# Substitutions in a minibinder against Gutmannvirinae putative minor capsid protein 1

The target is putative minor capsid protein 1 from Gutmannvirinae.

Target sequence: MMKPIPKHLLIHTVQYAEYTGTSGGWGGTGGSYKPAVAYKQVRMEPSTKLLTDSTGNSVSAKAVLFIDMVNSDYNNNIPKEKSKITFEGITFIVGQVDYLYARTLHHLEVYLV

Starting binder sequence: SIERFIEVLRRFAARSRLSEEQIYNLFADNMDEVLEEMGFSEGERKRKIKEMFPRFLATVKRRVREMNQ

This is the structural model for those sequences.
């Protein structure tokens, strides 16, 4: 079994506000959000990964958030696209969530725009 | 599978910009458990991990370079 990401590599706390708008929730300001909750023992890194939005346009991620399924504290709440992540006063939008499986789901890569 | 396991490890190591020491510790800890499950003795596991690490490290460095292009 693959070991979880060690806790000493999961040194960040972010605020997660889940998007609750309908399909068709509109860019940046159109949707509703649940109250922010902390994601603890996660890892933020810069990113330049190119993401493709629903219209086929490219947007560059600014950061990637790592959430370990065992060692991170994410309240059993996997982040949704269009949700907000706030880190050190800077707010990002969840653009893409990648699921990394070893034998089971091991960790998430959450790309932020 | 072993291939998926290695890819998950490589992907995290590359995207987290870990030091070579951090990459080694991450690789060694995970591979020791895998090799133990395969029936290798402690001495054999240590030897195999040291033999495998340079190639693994090279693949991590290649992934980092690709991300920066």
């Amino acid at each position: 079994m693959m070991k979880p990401i060690p806790k000493h590599l999961l040194i960040h706390t972010v605020q997660y506000a889940e998007y609750t708008g309908t399909s068709g929730g509109w860019g940046g300001t159109g949707g509703s959000y649940k109250p922010a909750v902390a994601y603890k023992q996660v890892r933020m890194e810069p990113s330049t990964k190119l993401l493709t939005d629903s219209t086929g346009n490219s947007v560059s991620a600014k950061a990637v958030l790592f959430i370990d399924m065992v060692n991170s504290d994410y309240n059993n709440n996997i982040p949704k696209e269009k949700s907000k992540i706030t880190f050190e006063g800077i707010t990002f939008i969840v653009g893409q969530v990648d699921y990394l499986y070893a034998r089971t789901l091991h960790h998430l890569e959450v790309y932020l725009v | 599978s072993i291939e998926r396991f290695i890819e998950v490890l490589r992907r995290f190591a590359a995207r987290s910009r870990l030091s070579e020491e951090q990459i080694y510790n991450l690789f060694a800890d995970n591979m020791d458990e895998v090799l133990e499950e395969m029936g290798f003795s402690e001495g054999e596991r240590k030897r195999k991990i040291k033999e495998m690490f340079p190639r693994f490290l090279a693949t991590v460095k290649r992934r980092v370079r690709e991300m920066n292009q």

All structures and binding outcomes described here are computational predictions, not measurements.

## F12G and E33F

In the starting binder, which is the initial baseline, F12 on helix 1 rests against target I5, L9, R43 and F66, while E33 on helix 2 grazes target M1 and K3. Together, F12G and E33F are expected to reduce affinity sharply. No reliable binding mode emerges, plausibly because glycine leaves a largely hydrophobic patch uncovered, although E33F may contribute.

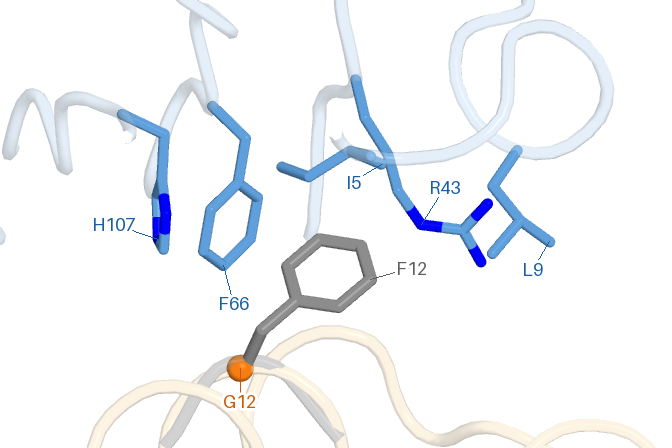
F12G overlaid on the baseline pose, with the old side chain gray, the new residue orange, and target I5, L9, R43 and F66 blue. Here and below, any dashes link polar atoms that lie close in one sampled model; the description keeps to bonds found in a majority of the models.

## S16R, Q22M and N30F

Binder loop residue S16 lies against target R43 and forms a backbone hydrogen bond with it. On helix 2, Q22 brushes target L9, and N30 hydrogen-bonds to the backbone of target K3. Predicted affinity is far lower for this variant, which cannot be placed with confidence. Arginine may be repelled by target R43, and a phenylalanine side chain cannot replace asparagine's hydrogen bond.

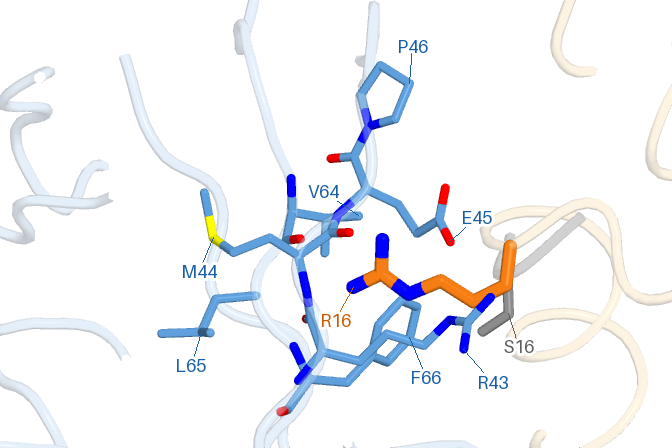
S16R overlaid on the baseline pose, near target R43, E45 and F66.

## D29S and E37K

Both substitutions remove acidic residues from binder helix 2, where D29 sits at the edge of target K3 and E37 hydrogen-bonds to the backbone of target M1. The pair is expected to reduce affinity greatly, and the docking becomes uncertain. A less negative helix may be a poorer match for the target's amino terminus and K3.

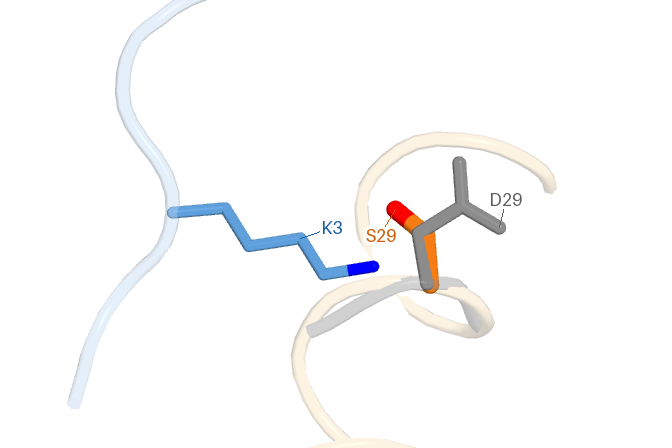
D29S overlaid on the baseline pose, beside target K3.

## F12H and M67E

Binder F12 covers target I5, L9, R43 and F66, whereas M67 on helix 3 only skims target T48. With histidine and glutamate in their places, predicted affinity is much lower, and no dependable complex is obtained. Histidine retains a ring but may be too polar for this patch; its effect cannot be separated from that of M67E.

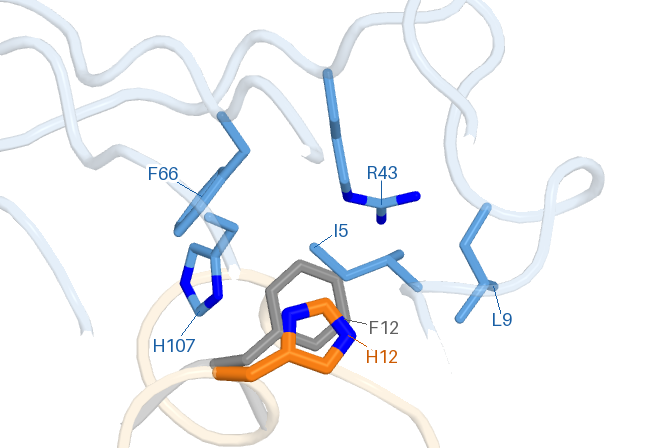
F12H overlaid on the baseline pose, among target I5, L9, R43 and F66.

## R11A and L18M

R11 on binder helix 1 forms salt bridges with target D98 and E109 and leans on target L100, near the like-charged target K49. Binder loop residue L18 contacts target L9. A large drop in predicted affinity follows the two substitutions. The binder's position is unresolved, but alanine cannot pair with the acidic residues, which is a likely cost.

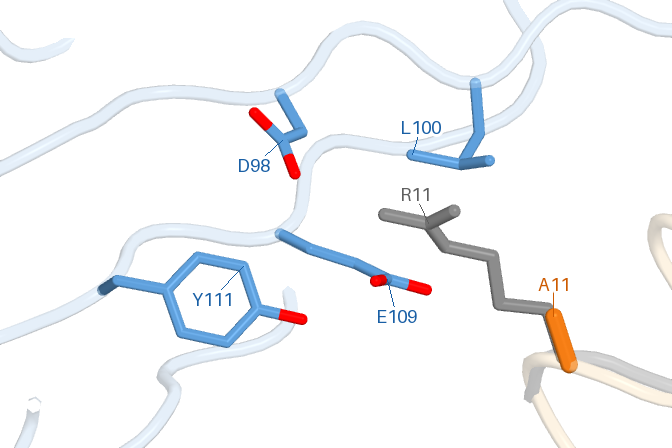
R11A with target D98, L100, E109 and Y111.

## V8K and S16D

This variant places charges at binder V8, a helix 1 residue touching target M2, and at S16, next to target R43. It is expected to reduce affinity severely and yields no trustworthy pose. Lysine probably suits the nonpolar methionine contact poorly, and any attraction between aspartate and target R43 appears insufficient to compensate.

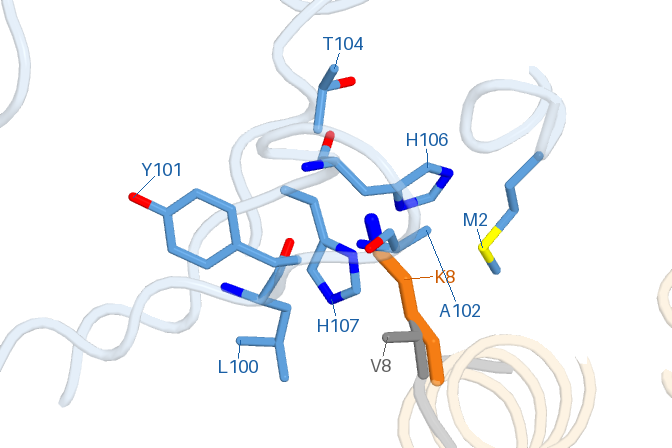
V8K overlaid on the baseline pose, near target M2, A102 and H106.

## F12N, R15Q and D29K

Binder F12 and its helix 1 neighbor R15 both contact target F66. R15 also forms a salt bridge with target E109 and a hydrogen bond with target Y111, while binder D29 lightly touches target K3. Predicted affinity falls steeply when all three are replaced, and the new contacts cannot be assigned. Lost aromatic packing, a lost charge pair and a lysine near target K3 could each contribute.

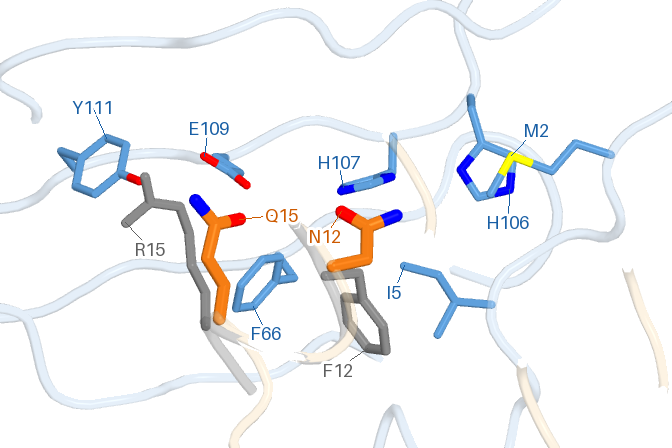
F12N and R15Q overlaid on the baseline pose, with target I5, F66, E109 and Y111.

## R4K, F12W and L26M

These substitutions all preserve chemical class. On binder helix 1, R4 lies against target Y101 and A102, and F12 occupies the patch around target I5 and F66; on helix 2, L26 meets target P6. Predicted affinity is far lower, with no well-defined pose. Tryptophan may be too bulky for the phenylalanine site, although the other substitutions could also be responsible. The starting design remains the baseline.

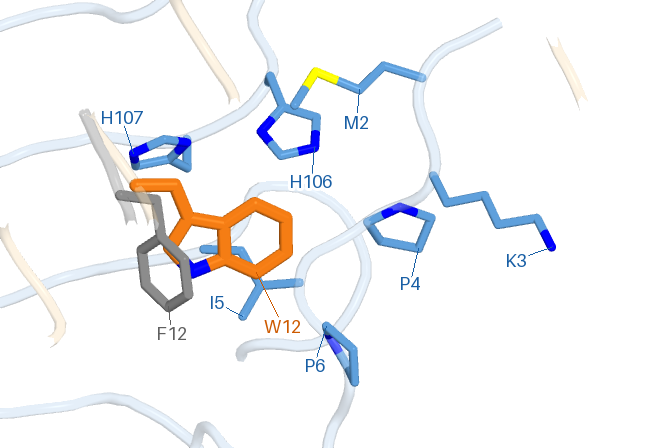
F12W overlaid on the baseline pose, near target M2, I5, P6 and H107.

## V8I and E33S

Binder V8 contacts target M2, and E33 makes only glancing contact with target M1 and K3. Isoleucine and serine at these positions are expected to enhance affinity, and the variant becomes the baseline.

Binder I8 keeps the contact with target M2 and also reaches target A102, while S33 hydrogen-bonds to the backbone of target M1. Elsewhere, binder E37 settles against target M1, and R4 exchanges its contact with target A102 for a hydrogen bond to the backbone of target Y101. The gain may reflect fuller packing by isoleucine's extra methyl group, the new polar contacts, or both.

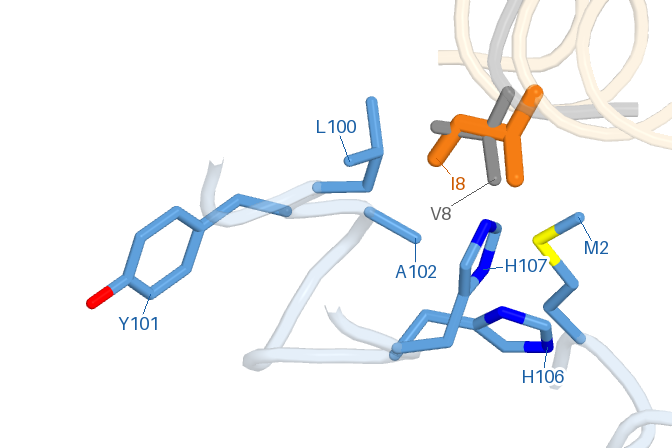
V8I with target M2, Y101, A102 and H106.

## R11K and L18F

Binder R11 bridges target D98 and E109, and L18 sits against target L9. The variant keeps the positive charge of the former and enlarges the latter. Its predicted affinity is much lower than the new baseline's, and its placement is unreliable. Lysine may not span both carboxylates as arginine's broad guanidinium group does, and phenylalanine may crowd the loop.

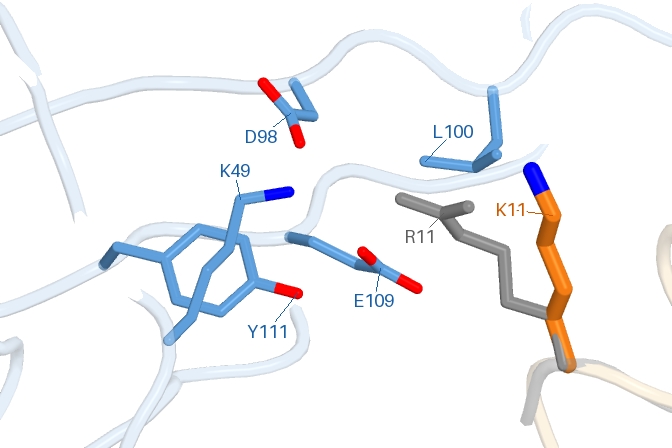
R11K overlaid on the baseline pose, with target K49, D98, L100 and E109.

## R4H, S16L and S33K

Binder R4 and S33 hydrogen-bond to the backbone of target Y101 and M1, respectively, and S16 adjoins target R43. Replacing the three is expected to reduce affinity markedly, and no convincing arrangement is found. Histidine may lack arginine's reach, while leucine and lysine may be too large for the serine sites.

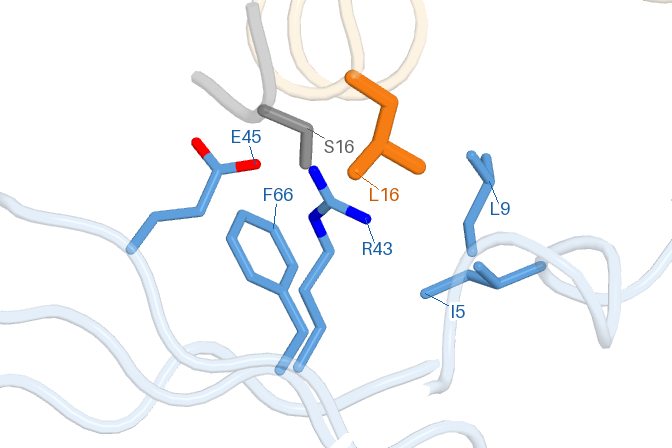
S16L with target L9, R43, E45 and F66.

## S16E and S33V

Here binder S16, beside target R43, becomes acidic, and S33, bonded to the backbone of target M1, becomes nonpolar. Predicted affinity is far lower, and the bound geometry is uncertain. Valine lacks the hydroxyl for a side-chain hydrogen bond. Basic, acidic and hydrophobic replacements of S16 have all accompanied large losses, suggesting a preference for a small residue, though none is tested alone.

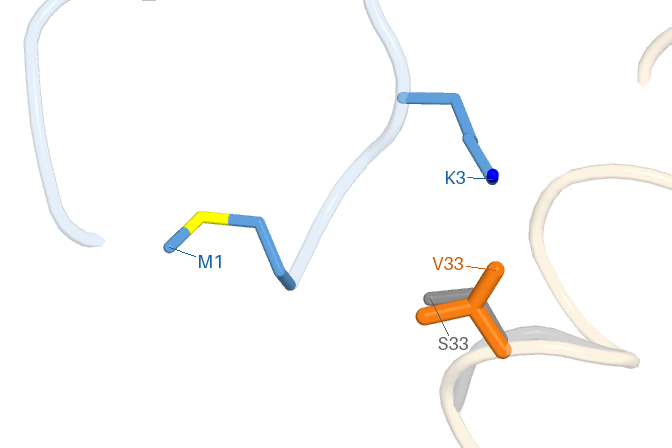
S33V overlaid on the baseline pose, beside target M1 and K3.

## R11Y, R15I and N30L

Binder R11 pairs with target D98 and E109, R15 also pairs with target E109, and N30 hydrogen-bonds to the backbone of target K3. The three uncharged, more hydrophobic replacements are expected to reduce affinity drastically. No credible pose remains, probably because added nonpolar surface cannot satisfy the target's carboxylates or backbone.

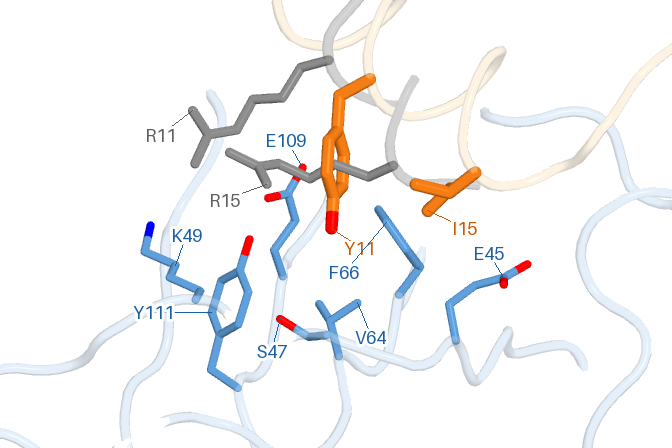
R11Y and R15I with target K49, F66, E109 and Y111.

## F5T and I8Y

On binder helix 1, F5 and I8 both touch target M2 and A102. This variant removes the ring from one position and adds a ring at the other. Predicted affinity drops far below the baseline, leaving the contacts undetermined. Tyrosine may overfill a space that accommodates valine or isoleucine, although a cost from F5T cannot be excluded.

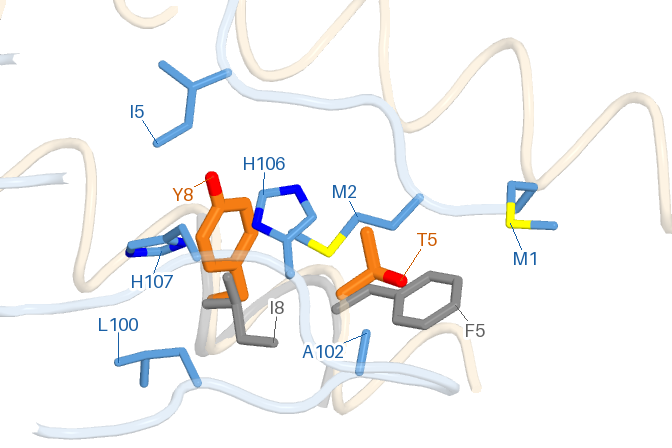
I8Y and F5T overlaid on the baseline pose, near target M2, A102 and H106.

## I8L and N30D

Binder I8, against target M2 and A102, changes to its isomer, and N30, bonded to the backbone of target K3, changes from amide to acid. The expected result is a large reduction in affinity, without a dependable pose. Position 8 may prefer the β-branched shape of valine and isoleucine. Aspartate also lacks asparagine's side-chain hydrogen-bond donor, which the target backbone may require.

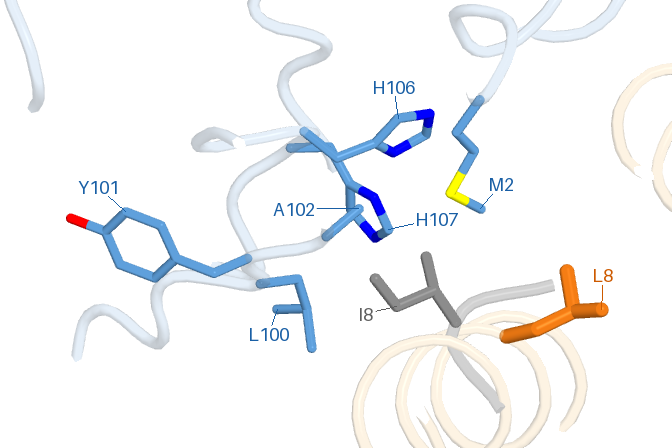
I8L overlaid on the baseline pose, near target M2, A102 and H106.

## R11S and E37R

Binder R11 engages target D98, L100 and E109, while E37 rests on target M1 and hydrogen-bonds to its backbone. Predicted affinity is lower for this variant, though the loss is smaller than the earlier ones.

Binder S11 only just reaches target E109, R37 hardly meets target M1, and S33 loses its hydrogen bond to that methionine. Weaker polar anchoring on both helices probably explains the decline. The contacts do not show why it is milder than in the other R11 variants.

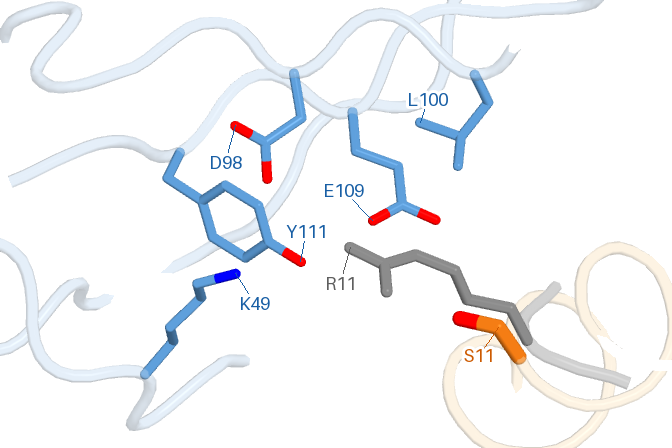
R11S with target K49, D98, L100 and E109.

## I8V and R11K

Binder I8, which contacts target M2 and A102, reverts to valine, and R11, the partner of target D98 and E109, becomes lysine. This combination is expected to reduce affinity strongly, so the baseline still carries only V8I and E33S.

Binder V8 keeps target M2 but loses A102, and K11 forms neither salt bridge, merely grazing target L100. Binder F12 and S16 also stop packing against target R43. Since valine is tolerated in the starting design, the result suggests that positive charge alone is insufficient at position 11.

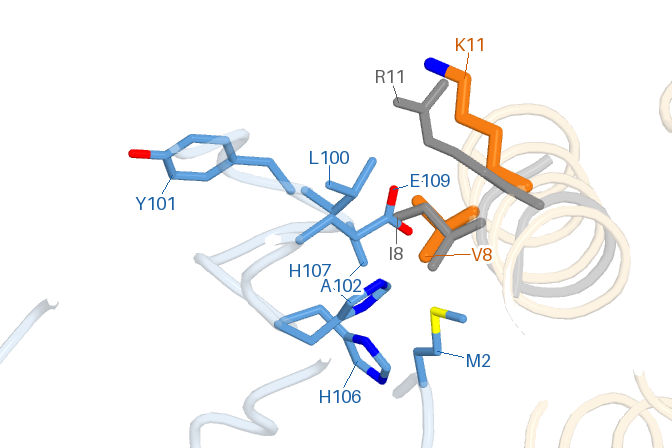
I8V and R11K with target M2, L100, A102 and E109.

## F5E and L26Y

Binder F5 lies against target M2 and A102, and L26 against target P6. With glutamate and tyrosine in their places, predicted affinity is higher, and both substitutions enter the baseline.

Binder E5 retains only target M2, whereas Y26 covers target I5 as well as P6. Binder R4 regains target A102, and E37 no longer packs against target M1. In the binder loop, S16 loses its backbone hydrogen bond to target R43 but touches target E45, with which R17 gains a backbone hydrogen bond. Tyrosine's broad ring plausibly suits the nonpolar isoleucine and proline surface, but neither substitution is tested separately.

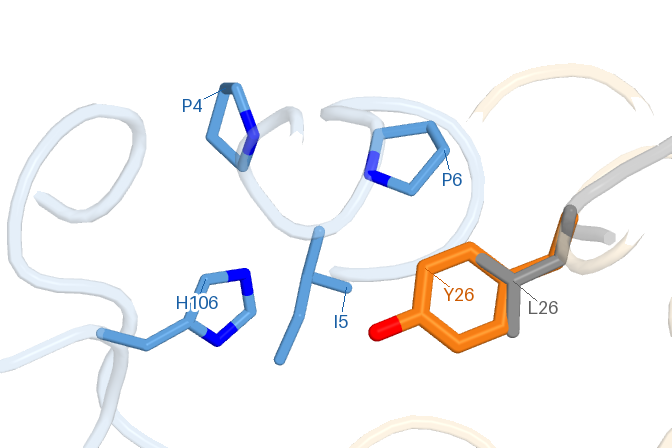
L26Y with target P4, I5, P6 and H106.

## V34S, F53W and R63Q

Binder V34 on helix 2, and F53 and R63 on helix 3, make no persistent contact with the target. Substituting them is expected to enhance affinity, and this variant becomes the baseline.

The new residues also lack stable target contacts. However, binder Y26 now touches target K3 and hydrogen-bonds to the backbone of K3 and P4. Binder R4 loses target A102, F12 loses target L9, and S33 loses its hydrogen bond to target M1. A small adjustment of the helical bundle could be responsible, but the contacts do not establish a cause.

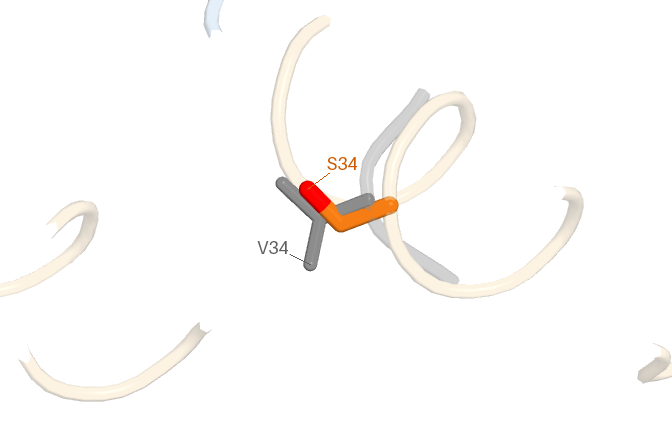
V34S, with no target residue near enough to be drawn.

## Final design

The best design carries F5E, V8I, L26Y, E33S, V34S, F53W and R63Q. Its predicted affinity is far higher than that of the starting binder, and its interface is modelled with confidence.

Final binder sequence: SIEREIEILRRFAARSRLSEEQIYNYFADNMDSSLEEMGFSEGERKRKIKEMWPRFLATVKRQVREMNQ

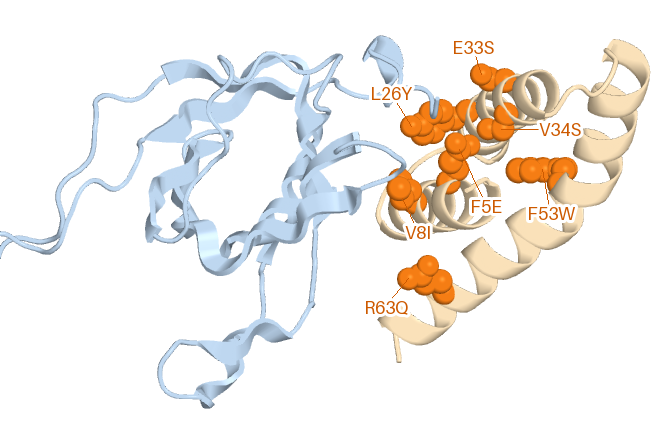
The final complex, with the target pale blue, the binder pale orange, and side chains that differ from the start as orange spheres.

## What the predictions favor

On binder helix 1, the predictions favor closely fitted hydrophobic residues beside a pair of arginines. I8 fits against target M2, A102 and H106, and F12 covers target I5, R43 and F66. R11 pairs with target D98 and E109, while R15 engages target F66, E109 and Y111. Position 5 need not be aromatic.

In the binder loop, a small residue appears preferable at position 16, beside R17, which forms a salt bridge with target E45 in the final complex. On helix 2, the favored side chains can hydrogen-bond to the target's amino-terminal backbone: E37 to target M1, N30 to target K3, and Y26 to target K3, P4 and I5. Y26 also lies against target P6 and hydrogen-bonds to target H106. Serine is favored at position 33, although its hydrogen bond does not persist.

Because every variant combines substitutions, these single-position preferences are inferences. The predictions argue against replacing binder F12 or either salt-bridging arginine of helix 1, even conservatively in the case of F12 and R11. They also disfavor lysine, tyrosine or leucine at position 8, larger residues at 16, loss of the amide at 30, and positive charge at 29, 33 or 37.